User: The target is indole-3-glycerol phosphate synthase from Methanobacteriaceae.

Target sequence: MKFTDIIRERERLLEIRKKYQPLAELKENIKRVKLRTDFKKSLRKDEDVSIICEYKPASPSLGEISQLTVGDVVPLFEEGGASAVSVLTEESFFKSNIDNLKLACKITRLPLLRKDFIMDPYQIYEARAYGASAVLLMADIYPDLGEGIEICNYLDMDALVECKNQKEIETAVKAGAEVIGINNRDFNDFKIDLGRTEKMASYVPSNITLVSESGVQTPEDVHFLSELGVDALLVGSSIMKSSNILEKVNSLVLAGKNSKTGRSKGQR

Starting nanobody: QVQLQESGGGLVQAGGSLRLSCAASGSISIFFLYTWYRQAPGKQREWVATMLSNGEISYASSVEGRFTLSRDNAKNTVYLQMNSLKPEDTAVYYCNLDVFLRDYWGQGTQVTVSS

Predicted structure:
Amino acid sequence: MKFTDIIRERERLLEIRKKYQPLAELKENIKRVKLRTDFKKSLRKDEDVSIICEYKPASPSLGEISQLTVGDVVPLFEEGGASAVSVLTEESFFKSNIDNLKLACKITRLPLLRKDFIMDPYQIYEARAYGASAVLLMADIYPDLGEGIEICNYLDMDALVECKNQKEIETAVKAGAEVIGINNRDFNDFKIDLGRTEKMASYVPSNITLVSESGVQTPEDVHFLSELGVDALLVGSSIMKSSNILEKVNSLVLAGKNSKTGRSKGQR
Amino acid sequence: QVQLQESGGGLVQAGGSLRLSCAASGSISIFFLYTWYRQAPGKQREWVATMLSNGEISYASSVEGRFTLSRDNAKNTVYLQMNSLKPEDTAVYYCNLDVFLRDYWGQGTQVTVSS
């Protein structure tokens, strides 16, 4: 499974979506969709590291992860103390869809992140129309990162800008990113290394909200990442695979309480 | 313009059953999400169940195993079968159907479960 296959399929389905649900109709529908709780603000707490719980029924690396639905898990995420919910909406490799975002919106008032391969302004408007509070923008996929961030701001949404290295972090900061994500998973070999966050966290200015993505399995992982000055952790597979999702979410949330460490210039 | 009318509510003793109906003035086969909500006095509106167009159904944990959502496209009606009713199920129940982000609501039907 190549990353380029995912991008190609996303491009194909995007053109179909534009035909059946034109941008002009999305813009009209957005006028009737009330904003939800602010995503960035819900993550950035004085003393706690926040947990973002992710609905991910499948992935390219794992295949099927869970047969549970959005309706099965989102209430448990919220009861367990999640600060936000991430919803995969990619159809072919993650086995989800945009209607799952709308369903999550019906179930919870928590802020919702659209997790997808966003490459076109249409998808940002679509996310807003379906009730998202934020969208993922990957620094190496979205063509004009500054444009994407400006569209999010216009729509009263946050962009979670995912960066793979220092250069992408610097680009994201220059483009106006207010929330930066570091993914601990390498897309080429799917290996997870929490050291990626350790290596890159100091490059993210302290005024920017920092999210670490992938690899969190235990309260000990939460403590480790908290010491690096992250504001939030996005956790998917270990939660979705758990035999007791509520207990799993709560254990990670408790590990994040009073664990927040600041990032400052000159610290090593 | 589709209009929705709920019916089937009423007073029932604990352990009893009711079947709520949501009759549409037009075809229901066009909708993507078929939802029931409920709202008890002094509380926020609570999600109960949703069916997606592909047939997938999700239930709130408080009703799972007791409530069954279904639809009949020929009669343009969505149903909520409620079994093993408890006093805490007392609420006004609302039908909500939507397609391409256009949503339609009924007026609600009262369900009262006495002990």
């Amino acid at each position: 499974m190549k990353f380029t296959d995912i991008i190609r399929e996303r491009e194909r389905l995007l053109e179909i979506r534009k035909k059946y649900q034109p941008l002009a109709e999305l813009k009209e529908n957005i006028k009737r969709v009330k904003l939800r709780t602010d995503f960035k603000k819900s993550l950035r707490k004085d003393e706690d590291v926040s947990i973002i719980c992710e609905y991910k029924p499948a992935s390219p690396s794992l295949g099927e992860i869970s047969q549970l639905t959005v309706g099965d898990v989102v209430p448990l995420f919220e009861e367990g103390g999640a600060s936000a919910v991430s919803v995969l909406t990619e159809e072919s490799f993650f086995k989800s869809n945009i209607d799952n975002l709308k369903l999550a919106c019906k179930i919870t008032r928590l802020p919702l992140l659209r997790k997808d391969f966003i490459m076109d302004p249409y998808q940002i408007y679509e996310a807003r129309a379906y009730g998202a509070s934020a969208v993922l923008l990957m620094a190496d996929i979205y063509p004009d990162l500054g444009e994407g961030i400006e569209i999010c701001n216009y729509l009263d949404m946050d962009a979670l800008v995912e960066c793979k290295n220092q250069k992408e972090i610097e680009t994201a900061v220059k483009a106006g990113a207010e929330v930066i994500g570091i993914n601990n998973r390498d897309f080429n070999d799917f290996k997870i290394d929490l050291g990626r966050t350790e290596k890159m966290a100091s490059y993210v200015p302290s005024n920017i909200t920092l999210v670490s993505e992938s690899g969190v399995q235990t309260p000990e992982d939460v403590h480790f990442l908290s010491e690096l000055g992250v504001d939030a952790l996005l956790v998917g597979s270990s939660i979705m695979k758990s035999s007791n999702i509520l207990e799993k979410v709560n254990s990670l949330v408790l590990a994040g309480k009073n664990s927040k460490t600041g990032r400052s210039k000159g610290q090593r | 313009q589709v209009q929705l009318q709920e019916s089937g509510g009423g007073l029932v003793q604990a352990g009893g059953s009711l079947r709520l109906s949501c009759a549409a003035s037009g075809s229901i086969s066009i909708f993507f999400l078929y939802t029931w909500y409920r709202q008890a006095p002094g509380k926020q509106r609570e999600w109960v169940a949703t069916m997606l167009s592909n047939g997938e159904i999700s239930y709130a944990s408080s009703v799972e195993g007791r409530f069954t959502l279904s639809r009949d496209n020929a009669k343009n009606t969505v149903y909520l079968q409620m079994n093993s009713l408890k006093p805490e199920d007392t609420a006004v129940y609302y039908c909500n159907l939507d397609v391409f982000l256009r949503d339609y609501w009924g007026q609600g039907t009262q369900v009262t479960v006495s002990s």

Reply: None of these binders has been made or assayed; all structures and outcomes are predictions.

User: Numbering each chain sequentially, what does the binder swap Phe32Leu do?

Reply: The design scores about level with the start, which stays the best design so far. In CDR1, Phe32 only grazes target Asp99, and leucine finds no lasting partner. Contacts gained and lost elsewhere may cancel out.

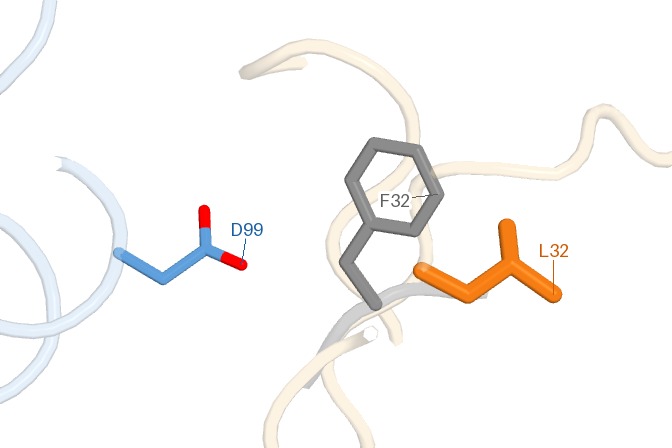
Phe32Leu near target Asp99, with the old side chain gray, the new one orange and target residues blue. Here and below, any dashes link polar atoms that lie close in one sampled model; the text counts only contacts that most of the models share.

User: What about Ser58Arg in CDR2?

Reply: The modelled interface deteriorates. Ser58 hydrogen-bonds to target Thr69 and rests against Gly71, whereas the arginine variant cannot be placed reliably. A long, charged side chain may not fit there, and serine stays.

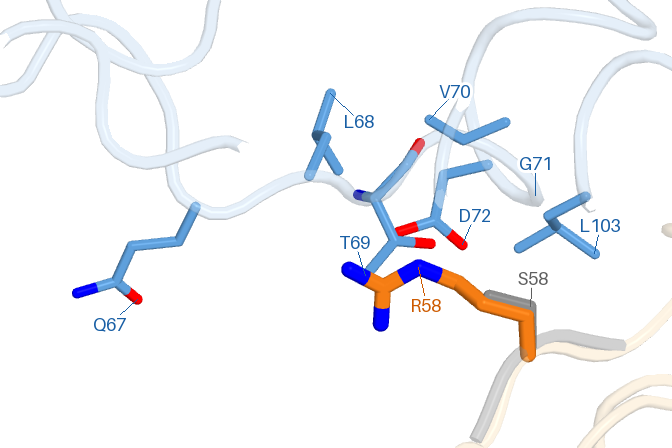
Ser58Arg laid onto the earlier pose, near target Thr69, Gly71 and Asp72.

User: And Asp98Lys in CDR3?

Reply: It scores below the start and is dropped. Asp98 forms salt bridges with target Lys102 and Lys106. With lysine, the binding position becomes uncertain, plausibly because those positive neighbours repel it.

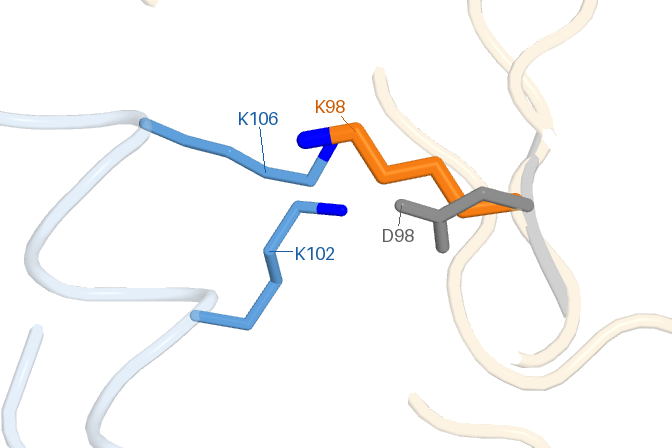
Asp98Lys laid onto the earlier pose, beside target Lys102 and Lys106.

User: How does Asn96Tyr fare?

Reply: This design also scores below the start. Asn96, in CDR3, hydrogen-bonds to target Lys106, and no dependable arrangement emerges with tyrosine. The ring may be too large to preserve that bond, so asparagine remains.

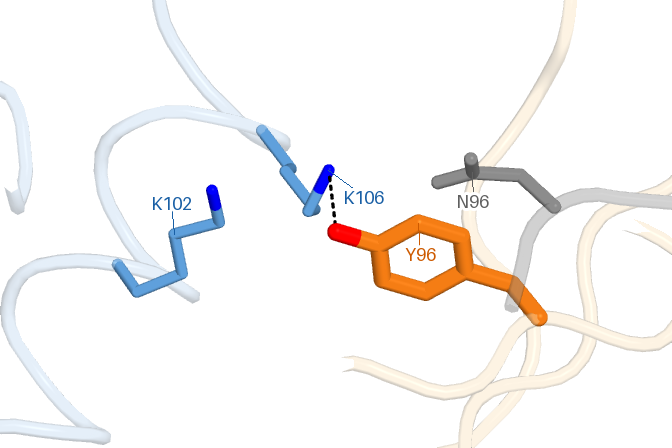
Asn96Tyr with target Lys102 and Lys106.

User: What happens with Phe32Met?

Reply: The modelled interface improves, making this the best design so far. Methionine gives up the glancing contact with target Asp99 and has no steady partner itself. Elsewhere, some contacts go, while binder Phe31 meets target Tyr20, binder Leu52 meets target Leu103, and binder Ser53 hydrogen-bonds to target Asp99. The Leu52 and Ser53 gains also appear with Phe32Leu, so flexible methionine may help by letting Phe31 settle.

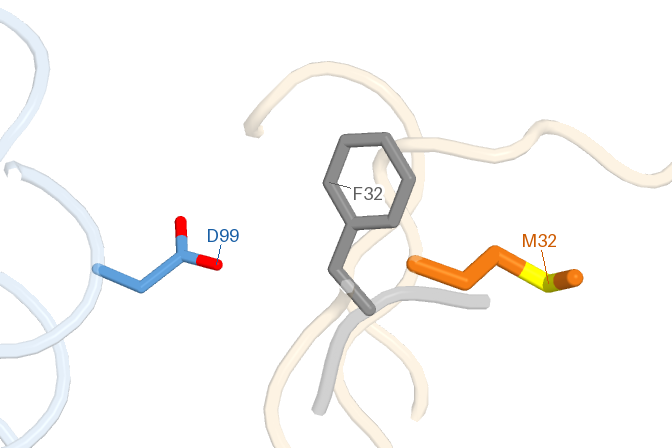
Phe32Met near target Asp99.

User: Keeping Met32, what does Arg102Asp do?

Reply: The modelled interface deteriorates sharply, and the swap is discarded. Binder Arg102, in CDR3, lies against target Arg32 despite their like charges. Aspartate looks complementary, yet leaves the binder without a reliable placement. Arginines can stack their flat ends, and such packing may outweigh repulsion here.

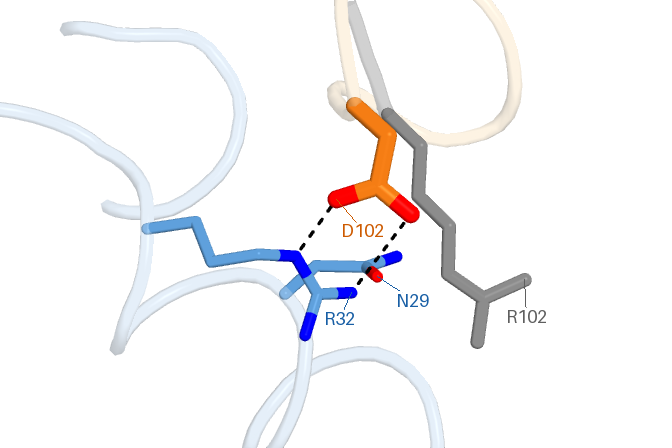
Arg102Asp with target Asn29 and Arg32.

User: How about Phe31Gly?

Reply: It scores below the best design so far, so Phe31 stays. The CDR1 ring leans on target Tyr20, while glycine holds no stable contact. Lost aromatic packing is the likely cost, perhaps along with a looser loop.

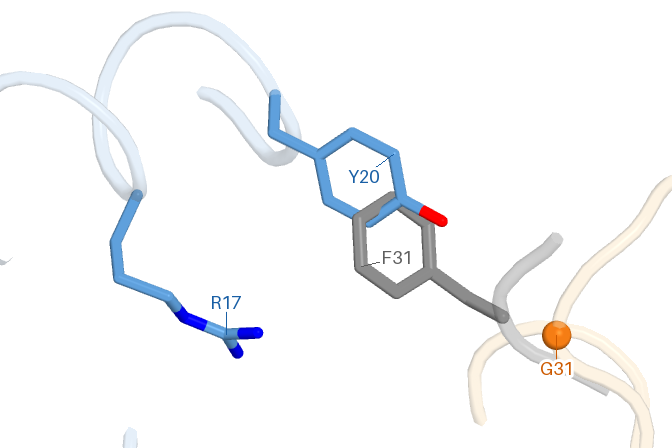
Phe31Gly with target Arg17 and Tyr20.

User: And Leu101Phe?

Reply: The modelled interface deteriorates, and leucine is retained. Both CDR3 side chains touch target Asn29, Ala129 and Tyr130, and phenylalanine also reaches Val33. Although target Lys106 gains partners, binder Phe31 leaves Tyr20 and binder Phe100 loses its backbone hydrogen bond to Asn29. The larger ring may shift the binder.

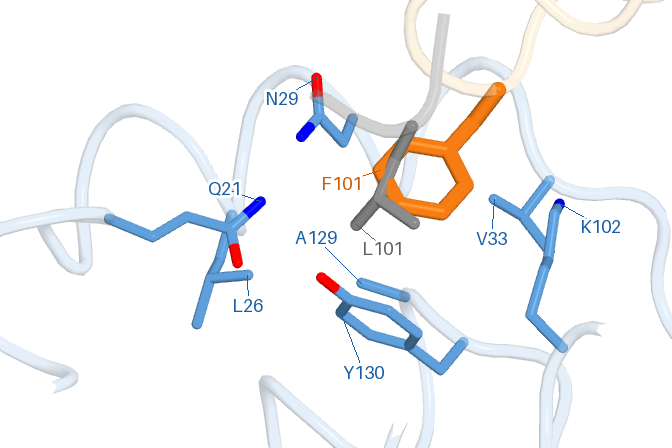
Leu101Phe among target Asn29, Val33, Ala129 and Tyr130.

User: What does Leu52Phe do in CDR2?

Reply: It scores far below the best design so far and is set aside. Leu52 nestles against target Asp99 and Leu103; with phenylalanine, the docking is uncertain. A rigid ring may suit this spot less well than a branched chain.

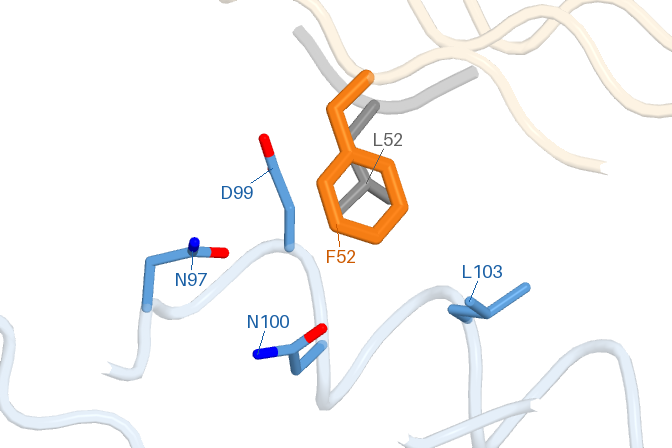
Leu52Phe with target Asn97, Asp99, Asn100 and Leu103.

User: What about Phe100Thr in CDR3?

Reply: The modelled interface improves greatly, and Thr100 joins Met32 in the best design so far. Threonine keeps the backbone hydrogen bond to target Asn29 and gives up the ring's contact with Gln21. That packing seems dispensable, but the contacts do not explain the gain.

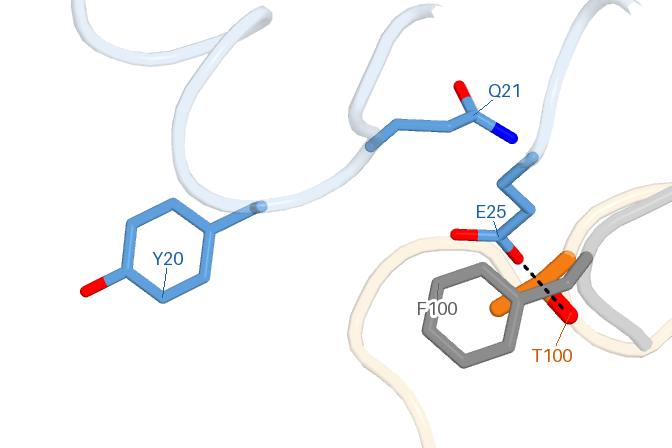
Phe100Thr near target Tyr20, Gln21 and Glu25.

User: With Thr100 in place, how does Leu52Phe fare?

Reply: It again scores far below the best design so far, so leucine stays. The ring keeps target Leu103 but loses Asp99, as does the backbone of binder Ser53. Binder Phe31 also leaves target Tyr20, and new contacts around target Lys106 apparently cannot compensate.

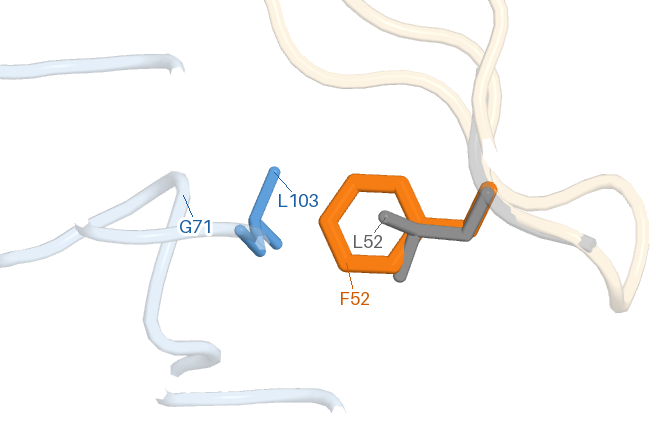
Leu52Phe with the old binder laid onto the new pose, near target Gly71 and Leu103.

User: What happens with Asp98Trp?

Reply: This design scores far above the best design so far and replaces it. The salt bridge to target Lys102 gives way to packing against Lys102 and Tyr130. Binder Thr35 gains a hydrogen bond to target Lys106, and binder Leu101 reaches target Gln21 and Glu25. Covering lysine's hydrocarbon stem and the nearby tyrosine with a broad ring may be worth more than pairing charges.

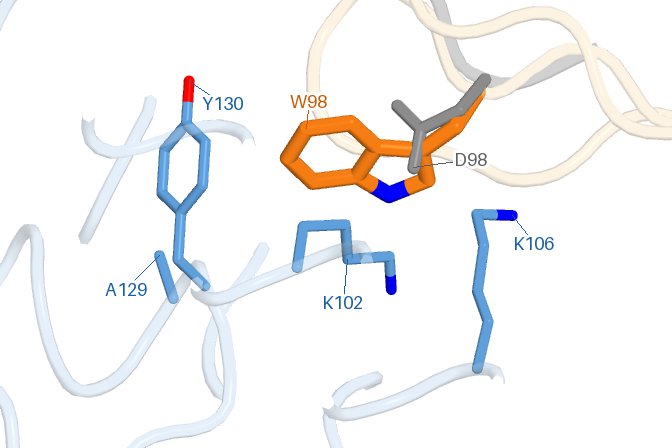
Asp98Trp with target Lys102, Lys106, Ala129 and Tyr130.

User: Keeping Trp98, what about Thr100Tyr?

Reply: The modelled interface is essentially unchanged, and threonine stays. Either residue only brushes target Glu25 and Asn29, suggesting that this position now contributes little and has room for a ring.

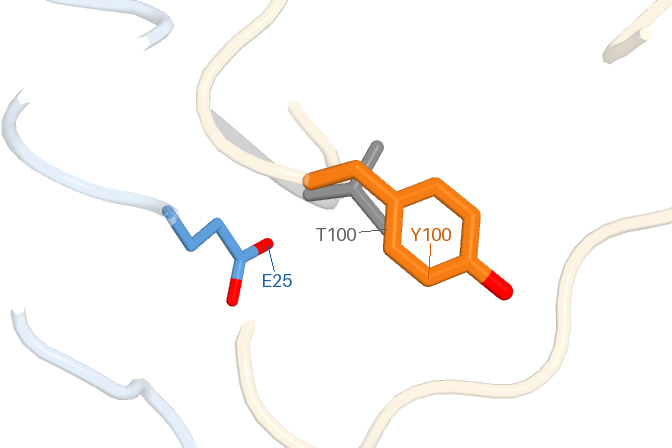
Thr100Tyr near target Glu25.

User: And Leu52Phe alongside Trp98?

Reply: The modelled interface deteriorates steeply, so the swap is dropped. Phenylalanine keeps target Asp99 and Leu103 and adds Asn100, while binder Asp103 gains salt bridges to target Lys102 and Lys106. However, binder Phe31 loses target Arg17 and Gln21, and binder Thr35 loses its hydrogen bond to Lys106. Extra bulk here may disturb the fit elsewhere.

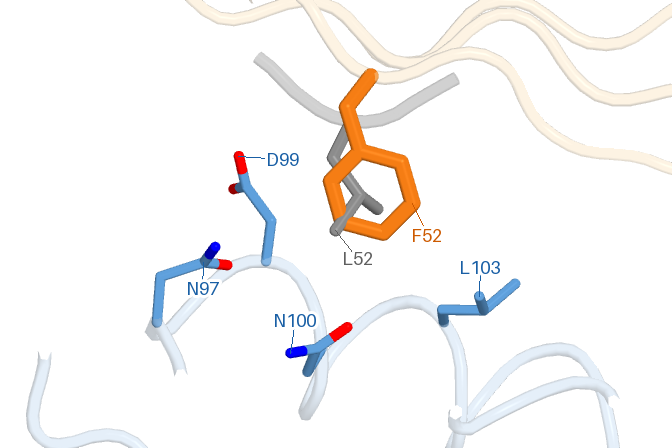
Leu52Phe among target Asn97, Asp99, Asn100 and Leu103.

User: Which design is best overall?

Reply: Phe32Met/Asp98Trp/Phe100Thr, which scores far above the start and has a confidently predicted interface.

Its sequence: QVQLQESGGGLVQAGGSLRLSCAASGSISIFMLYTWYRQAPGKQREWVATMLSNGEISYASSVEGRFTLSRDNAKNTVYLQMNSLKPEDTAVYYCNLWVTLRDYWGQGTQVTVSS

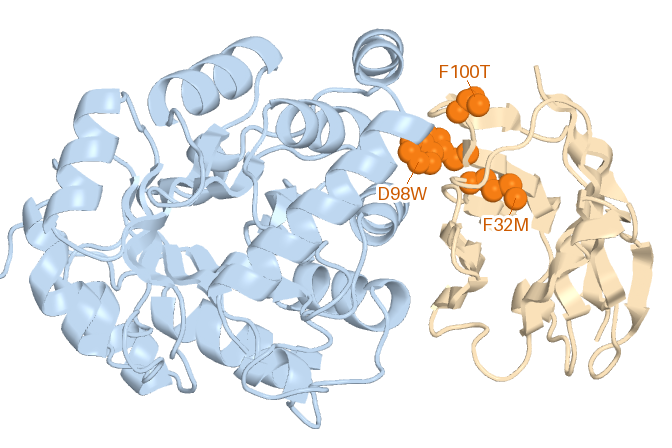
The whole final complex, with the target pale blue, the binder pale orange and the Phe32Met/Asp98Trp/Phe100Thr side chains as orange spheres.

User: What does this target want from a binder?

Reply: The predictions favor hydrophobic packing against its helices. That means aromatic rings at binder 31, against target Arg17, Tyr20 and Gln21, and at binder 98, against target Lys102 and Tyr130. Leucine suits binder 52, against target Asp99 and Leu103, and binder 101, between target Asn29 and Tyr130. Binder Tyr37, Trp47 and Thr50 add packing, though no swap probes them.

They also favor compact hydrogen-bonding residues, with binder Ser58 facing target Thr69 and binder Asn96 facing target Lys106, and they retain binder Arg102 beside target Arg32. Binder Met32 appears to help indirectly. At binder 100, threonine is favored over the original phenylalanine, although tyrosine does about as well once Trp98 is present.

On the binder, the predictions argue against phenylalanine at 52 or 101, glycine at 31, arginine at 58, tyrosine at 96, lysine at 98 and aspartate at 102, even where extra contacts or opposite charges look attractive.